The target is the Activator of Hsp90 ATPase homologue 1/2-like C-terminal domain-containing protein from Acidobacteriota.

Target sequence: MRFDVTRSATLQIKIESDAAHIFEYLSDATKLSLWFPDQAVFEPQIGGRYHFRWKETAGLWSGVVTDFVRGSTLAFTWRPPDEPYETNVRFRLIPQSSETVVELTHSGFTSSGSLDKAIEAWRFYLQNLKSVMEEATDLRGRSNKRRSPAPVRPRRQRKAKA

Starting nanobody, numbered sequentially along the chain: QVQLVESGGGLVQAGDSLRLSCAASGRTSSVLQYAWFRQAPGKEREFVAAIRRVDGSTYYADSVRGRFTISKDNAKNTVNLRMNSLKSEDTAIYYCAAQDGIIVTDSVDPDDIDYWGQGTQVTVSS

Predicted starting complex, target first:
């Protein structure tokens, strides 16, 4: 085999907050748990390790911080429980006057199905980050919503009946 | 809310150029990406081009790359599509679109569009 072709996606969302404040929500274990995993351990530095847990799933998501520029860039490897390979997550914060564009790139997928599931999960969690920061509203566990899966390991989900 | 109004459609000959405009109004500061889609008779609406507001980067469907150029005039708050070397296959209703919630920059699914314009007809006769 000459080359391994991998797939990636980039998502953007705008949040009415400055980049330094948003970066705390990406890199502090207590702040992460407000919008993303149910429990987090996170060492905020290059080479730092992290573990995330979602209550509806077994095992830990884990990895190593590969890039860390406070208020600007955070990257880390990403391994869901029981997955055979790592992928890569990169956040880049782009200041826009009184607000910030949060750009997420998730790369290293070997199948489009896994990438599509990760995109679906990231859509929810990035919207939740915005909701928590702008409106103090956590969308995880709302009474009219099914719980959203963690990125890359979404549960098989059936559409809600009308 | 964001309102989008297209203009510039019409009847042209194969090989001609045409410029479409989309006037954006309302809460346009919330928009992350503008796009053009098109729908030919009997076909599903398909992606044509997109431009990100944050850095002006652009993406094109393979069928139009090299012939079409998307651009944004921030002063006038318009999104333009310059279409060169038109072919009969380009005949369609062209729709301006905007996304303000969250975007996926590598793929623009019509189901992910938050706001649509009413469309403008482009007809390319051979």
């Amino acid at each position: 085999m000459r080359f391994d072709v991998t797939r990636s996606a980039t998502l953007q969302i705008k949040i009415e907050s400055d980049a330094a404040h948003i970066f705390e929500y990406l890199s502090d274990a207590t702040k992460l748990s407000l919008w993303f995993p149910d429990q987090a351990v996170f060492e905020p530095q290059i080479g730092g390790r992290y573990h995330f847990r979602w209550k509806e799933t077994a095992g830990l998501w884990s990895g190593v911080v590969t890039d860390f520029v406070r208020g600007s860039t955070l990257a880390f490897t990403w391994r869901p429980p029981d997955e055979p390979y790592e992928t890569n997550v990169r956040f880049r914060l782009i200041p826009q006057s009184s607000e910030t564009v949060v750009e997420l790139t998730h790369s290293g997928f070997t199948s489009s199905g896994s990438l599509d599931k990760a995109i679906e999960a990231w859509r929810f969690y990035l919207q939740n980050l915005k909701s928590v920061m702008e409106e103090a509203t956590d969308l995880r566990g709302r009474s009219n919503k099914r719980r959203s899966p963690a990125p890359v390991r979404p549960r098989r989900q059936r559409k809600a009946k009308a | 809310q964001v309102q989008l109004v297209e203009s510039g459609g019409g009847l042209v000959q194969a090989g001609d150029s045409l410029r479409l405009s989309c006037a954006a109004s309302g809460r346009t500061s919330s928009v992350l990406q503008y796009a053009w889609f098109r729908q030919a008779p009997g076909k599903e609406r398909e992606f044509v081009a997109a431009i990100r507001r944050v850095d002006g980067s652009t993406y094109y469907a393979d069928s139009v790359r090299g012939r079409f150029t998307i651009s944004k005039d921030n002063a006038k708050n318009t999104v333009n599509l310059r279409m060169n070397s038109l072919k009969s296959e380009d005949t369609a209703i062209y729709y301006c679109a905007a996304q303000d919630g969250i975007i996926v920059t590598d793929s623009v699914d019509p189901d992910d569009i938050d706001y649509w314009g009413q469309g403008t007809q482009v007809t390319v006769s051979s």

All structures and binding outcomes here are computed predictions for each variant, not measurements.

Trial 1. If L32I+I102T+D106L is built into the starting binder, the target is predicted to find it a far looser partner. The variant has no reliable placement. Originally, L32 in CDR1 rests on target I13 and K14, I102 in CDR3 lies against target L11, I13, R123 and L126, and D106 is peripheral. Polar threonine may suit that largely greasy patch poorly, but the changes cannot be separated.

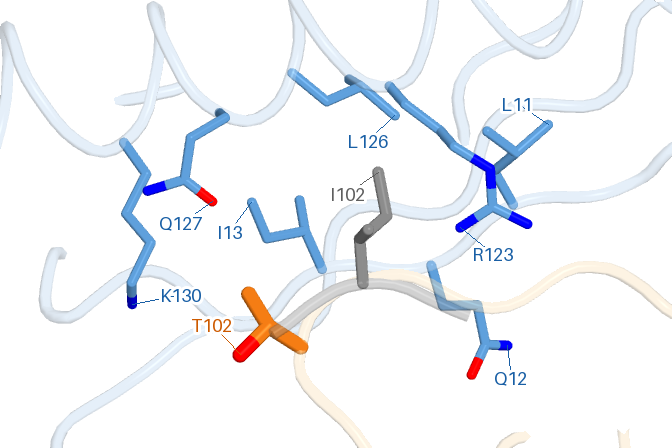
I102T near target L11, I13, R123 and L126, with the old side chain gray, the new one orange and target residues blue. In every panel, a dashed line is a polar contact in that particular model; the description keeps to bonds found in a majority of the models.

Trial 2 looks at S29W+R52H+T105Y. Predicted call: greatly reduced binding. Beforehand, S29 makes a backbone hydrogen bond to target K14, R52 in CDR2 forms a salt bridge with target E103, and T105 pairs with the backbone of target T10. Large rings may crowd these sites, though no dependable pose emerges to show it.

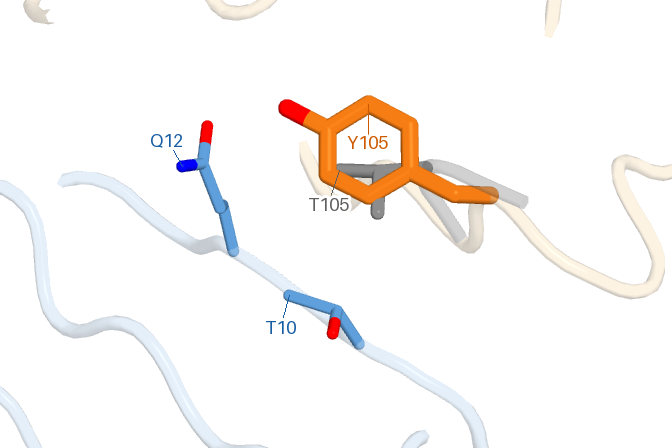
T105Y beside target T10 and Q12.

Trial 3. With V54S+I102V+V104L, the modelled binder holds the target about as firmly, so the starting design remains the incumbent, the best so far. V102 keeps isoleucine's contacts, and L104 reaches target I119 as well as L11. S54 gives up valine's packing against target I94 and V101, and the R52 salt bridge goes. Gains and losses may cancel.

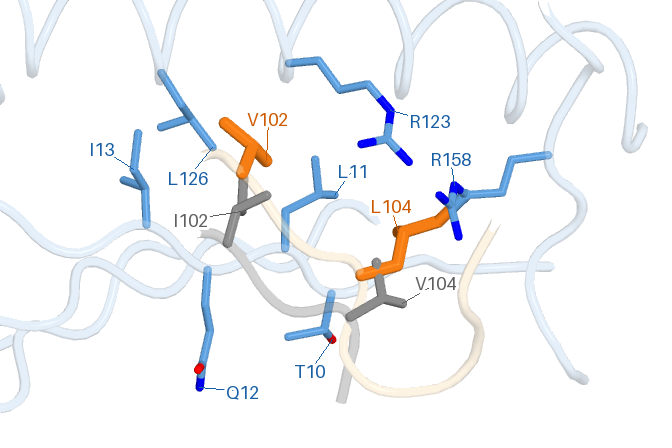
I102V+V104L near target L11, I13, R123 and L126.

Trial 4. R53L+T105P+D109N greatly weakens predicted binding. L53 removes a positive charge near target K14, and position 109 has no lasting contact either way. P105 loses threonine's hydrogen bonds to target T10. Proline has no backbone NH to donate, so broken pairing with the target's strand is a plausible cause.

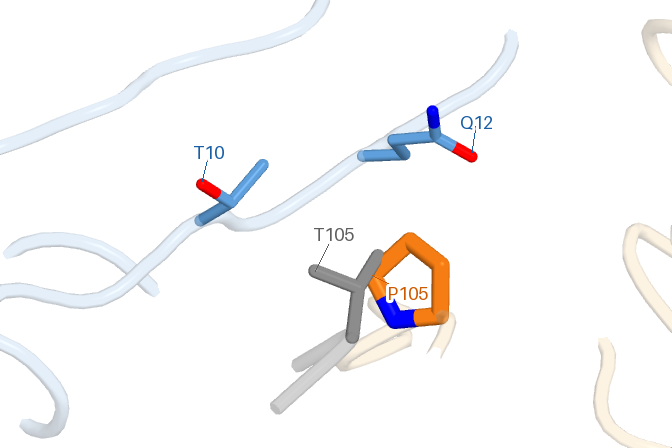
T105P beside target T10 and Q12.

Trial 5. If D100E+G101L is introduced, the target is expected to find the binder a tighter partner, and this becomes the incumbent. Glycine only grazed the target, whereas L101 nestles against I13 on the target's strand and R123, L126 and Q127 on its helical face. E100 touches only lightly, so the added hydrophobic contact is the likelier source of the gain.

The pose also shifts. Binder I102 now pairs with the backbone of target Q12, T105 leaves the interface, and R27 gains a salt bridge to target E134 while R52 loses its own.

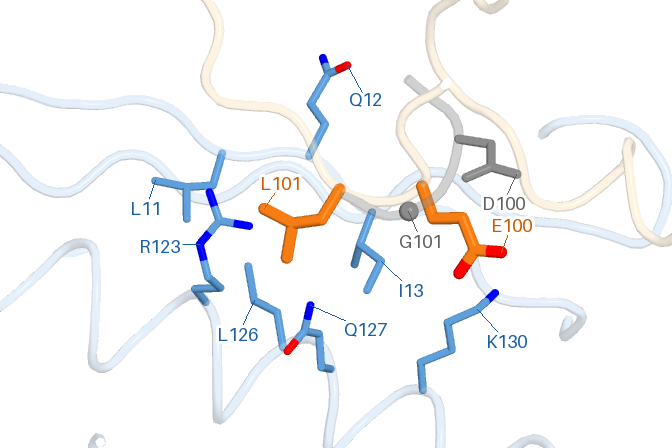
D100E+G101L near target I13, R123, L126 and Q127.

Trial 6 looks at L101K. Predicted call: much weaker binding. Lysine abandons leucine's packing and only brushes target Q12 and I13, the pose moves, and the binder's R27 salt bridge disappears. A positive charge probably fits badly among hydrophobic residues and beside target R123.

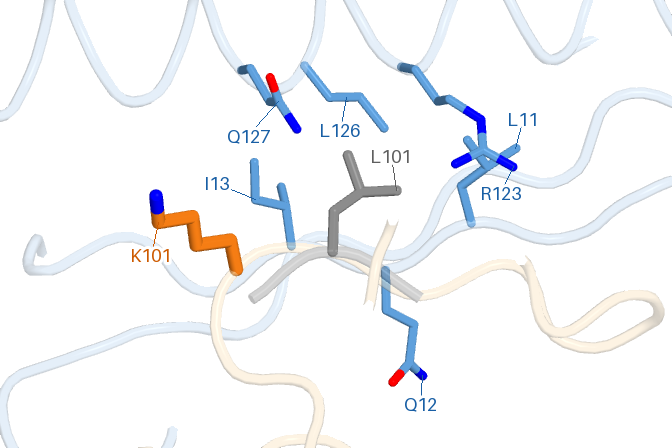
L101K near target Q12, I13, R123 and L126.

Trial 7. With L32V+V54T+L101N, the binder is predicted to hold far less firmly. The model cannot settle on a pose. V54 was marginal, but L32 covered target Q12, I13 and K14, and L101 bridged strand and helix. Shortening one leucine and making the other polar likely strips away useful hydrophobic contact.

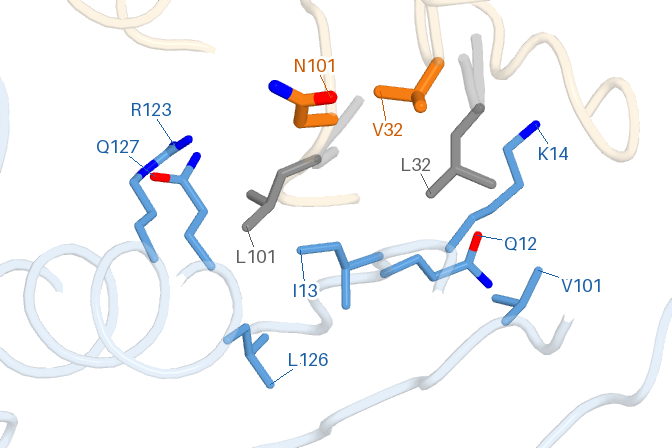
L32V+L101N near target Q12, I13, K14, R123 and L126.

Trial 8. I102V+T105S+I113V strengthens predicted binding, and all three changes are carried forward. V102 keeps the backbone hydrogen bond with target Q12 but sheds isoleucine's packing there. Positions 105 and 113 have no persistent target contact before or after, so the contacts do not explain the gain.

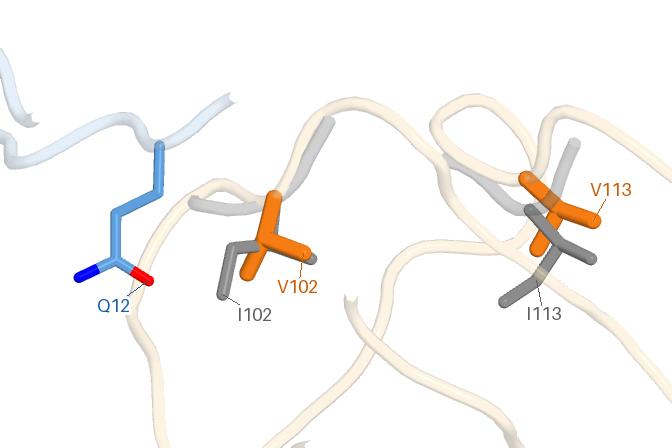
I102V+I113V with target Q12.

Trial 9. If L101K+V102Y goes into the new incumbent, the target is predicted to find it a far looser partner. No trustworthy pose results. L101 had been lodged against target L11, I13, R123 and L126, with V102 bonded to Q12. Lysine alone was already damaging in trial 6, so little can be concluded about tyrosine.

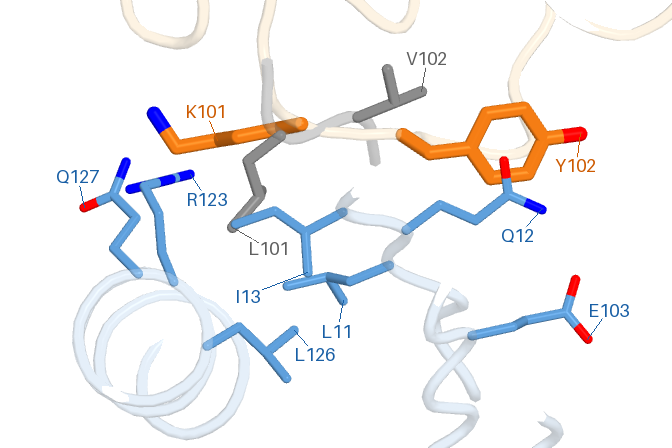
L101K+V102Y laid onto the earlier design's pose, near target L11, Q12, I13 and R123.

Trial 10 looks at L32Q+D111I. Predicted call: sharply reduced binding. Leucine spanned target Q12, I13, K14 and V101, but glutamine retains only K14, and the pose shifts. Position 111 trades a glancing contact with target K159 for one with R123. The lost hydrophobic coverage at 32 seems the likelier cause, though removing an acid near basic residues may also matter.

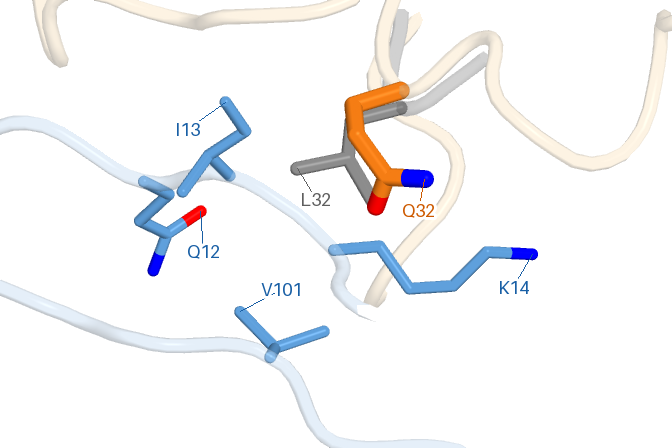
L32Q beside target Q12, I13, K14 and V101.

Trial 11. With I103G, the computed hold on the target is far weaker. Isoleucine sat against target L11 and I119, and the glycine variant finds no convincing placement. Deleting the side chain presumably costs that packing and may make CDR3 too flexible.

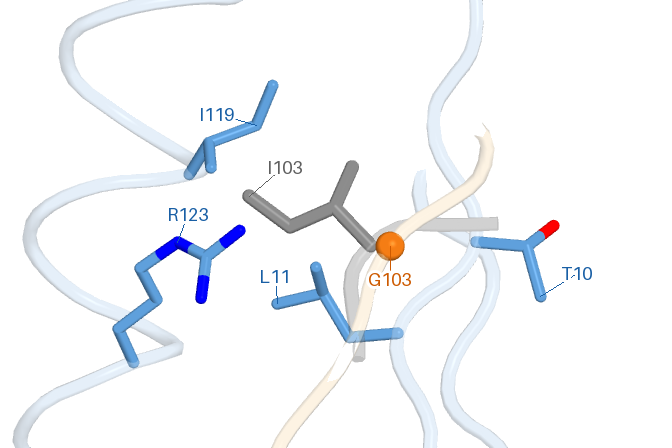
I103G near target T10, L11, I119 and R123.

Trial 12. L101E greatly weakens predicted binding. Glutamate forms a salt bridge with target R123 and still meets I13, but loses L11 and L126, while binder I103 comes off target I119. With both charges now tried alone, this site appears to need hydrophobic bulk more than an ion pair.

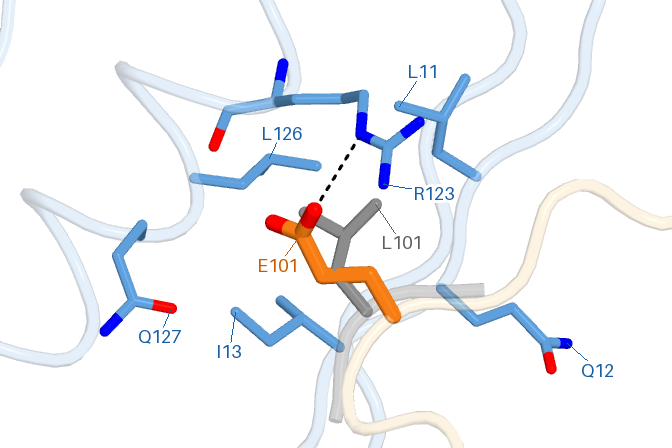
L101E near target L11, I13, R123 and L126.

Trial 13. If R53L is made alone, the target is expected to find the binder a tighter partner, and the change joins the incumbent. Arginine sat close to the like charge of target K14, while leucine makes no sustained contact, so the benefit is probably relief of repulsion. This hints that the loss in trial 4 came from the accompanying changes, although the pose differed then.

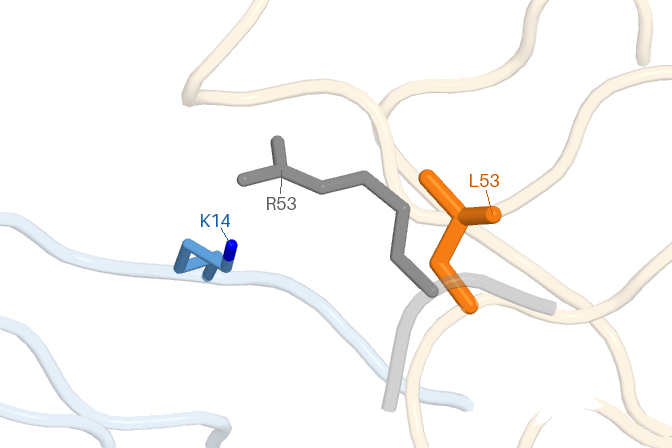
R53L beside target K14.

Trial 14 looks at S30W+V104S. Predicted call: much poorer binding. Where serine skimmed the surface, W30 lies against target E16 and K130 and hydrogen bonds to E16. S104 keeps the backbone bond with target T10 but loses valine's packing on T10 and Q12, and binder L32 slips off target V101. Those losses may outweigh the new CDR1 contacts.

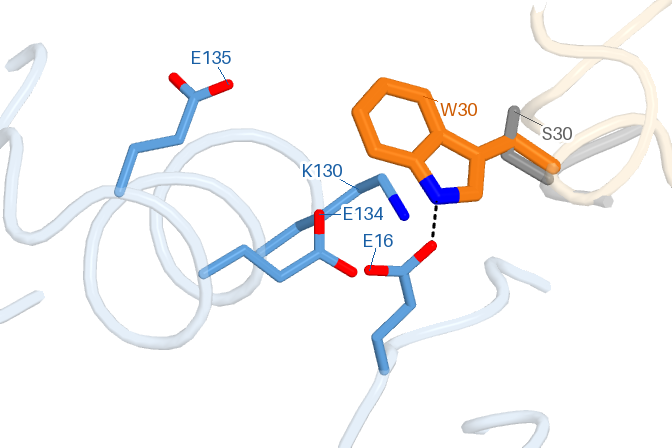
S30W near target E16, K130 and E134.

Trial 15. With S30Q+D109S+D111E, the modelled binder holds about as firmly, and the incumbent stays. Q30 adds hydrogen bonds to target E16, E99 and K130, while positions 109 and 111 lose faint contacts with target arginines. Exposed hydrogen bonds compete with water and may add little, or the changes may offset one another.

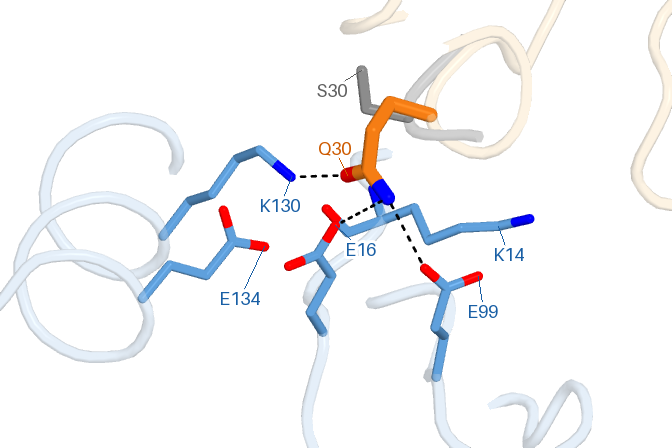
S30Q near target E16, E99 and K130.

Trial 16. L32E+I103A greatly weakens predicted binding. E32 only skims target Q12, K14 and V101, and A103 loses isoleucine's close fit against target L11 and I119. The pose shifts, and new contacts from binder S29, V31 and V54 do not make up the difference. Either lost hydrophobic side chain could be responsible.

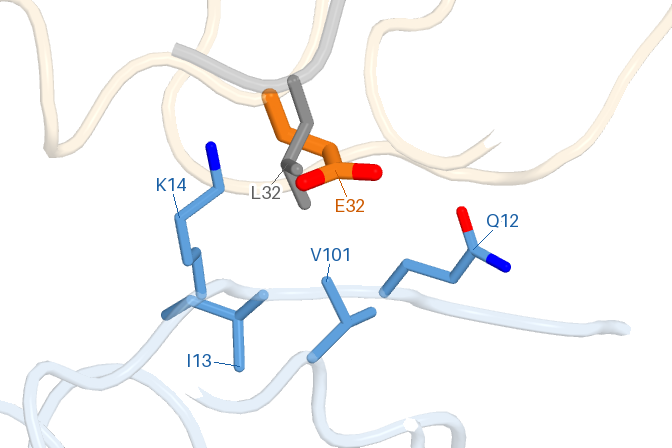
L32E beside target Q12, I13, K14 and V101.

Trial 17. If L32F+I103L+D106Y is introduced, the target is predicted to find the binder a looser partner. F32 meets the same residues as leucine, L103 adds target A9 to L11 and I119, and Y106 gives up aspartate's fleeting contact with target K161. With packing preserved, the contacts offer no clear reason for the drop.

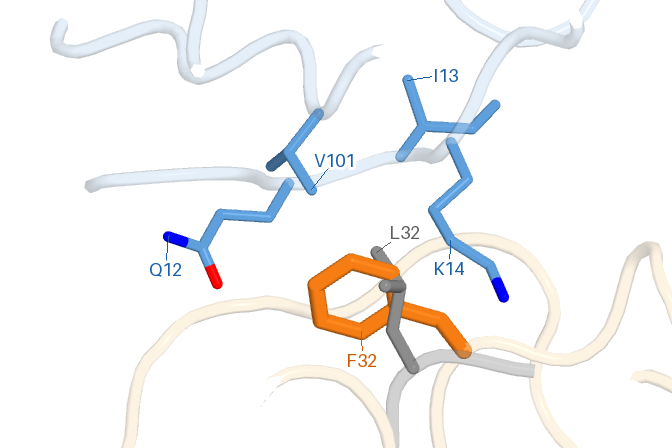
L32F beside target Q12, I13, K14 and V101.

Trial 18 looks at R52S+Q99I+I103E. Predicted call: enhanced binding, and the changes are kept. E103 leaves target I119 but still lies against L11, and forms salt bridges with target R123, R155 and R158. Neither S52 nor I99 holds a contact, while binder S30 gains a hydrogen bond to target K130. Glutamate plausibly helps because, unlike glycine or alanine, it reaches both L11 and the arginines, but its effect is not isolated.

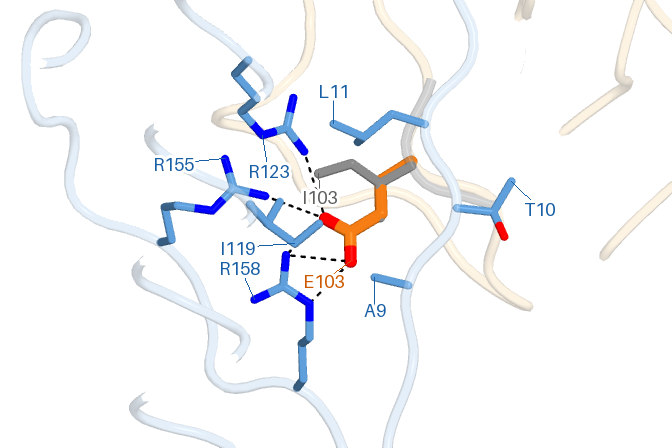
I103E near target L11, I119, R123, R155 and R158.

This last incumbent is the best design overall, with a confidently modelled interface and far stronger predicted binding than the start. It carries R52S+R53L+Q99I+D100E+G101L+I102V+I103E+T105S+I113V.

Final sequence: QVQLVESGGGLVQAGDSLRLSCAASGRTSSVLQYAWFRQAPGKEREFVAAISLVDGSTYYADSVRGRFTISKDNAKNTVNLRMNSLKSEDTAIYYCAAIELVEVSDSVDPDDVDYWGQGTQVTVSS

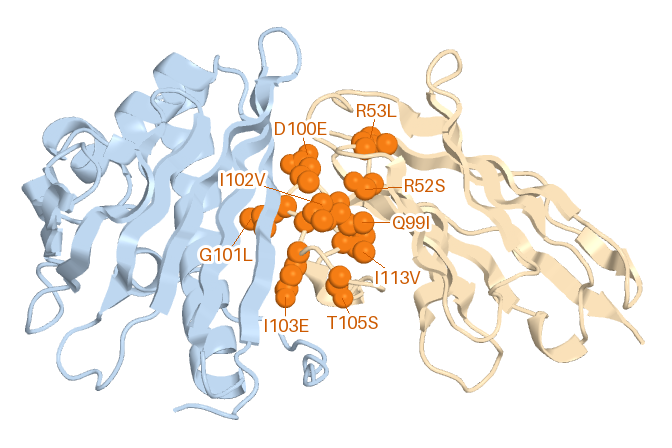
The final complex, with the target pale blue, the binder pale orange and side chains that differ from the start as orange spheres.

The predictions favor a binder whose CDR3 pairs with the target's strand, here through the backbones of V102 and V104 at target Q12 and T10. Binder position 101 needs a hydrophobic side chain such as leucine between target L11, I13 and R123. Leucine also suits binder position 32, covering target Q12 to K14 and V101, though it was never changed alone.

Acidic side chains appear to belong beside that core, with binder E103 and D112 facing target R123 and the arginines of the R153 to R158 loop. Position 103 also seems to need enough length to rest against target L11. The predictions argue against either charge at binder position 101, glycine at 103, and arginine at 53 near target K14. More tentatively, they disfavor polar residues at 32 and proline where CDR3 pairs with the strand.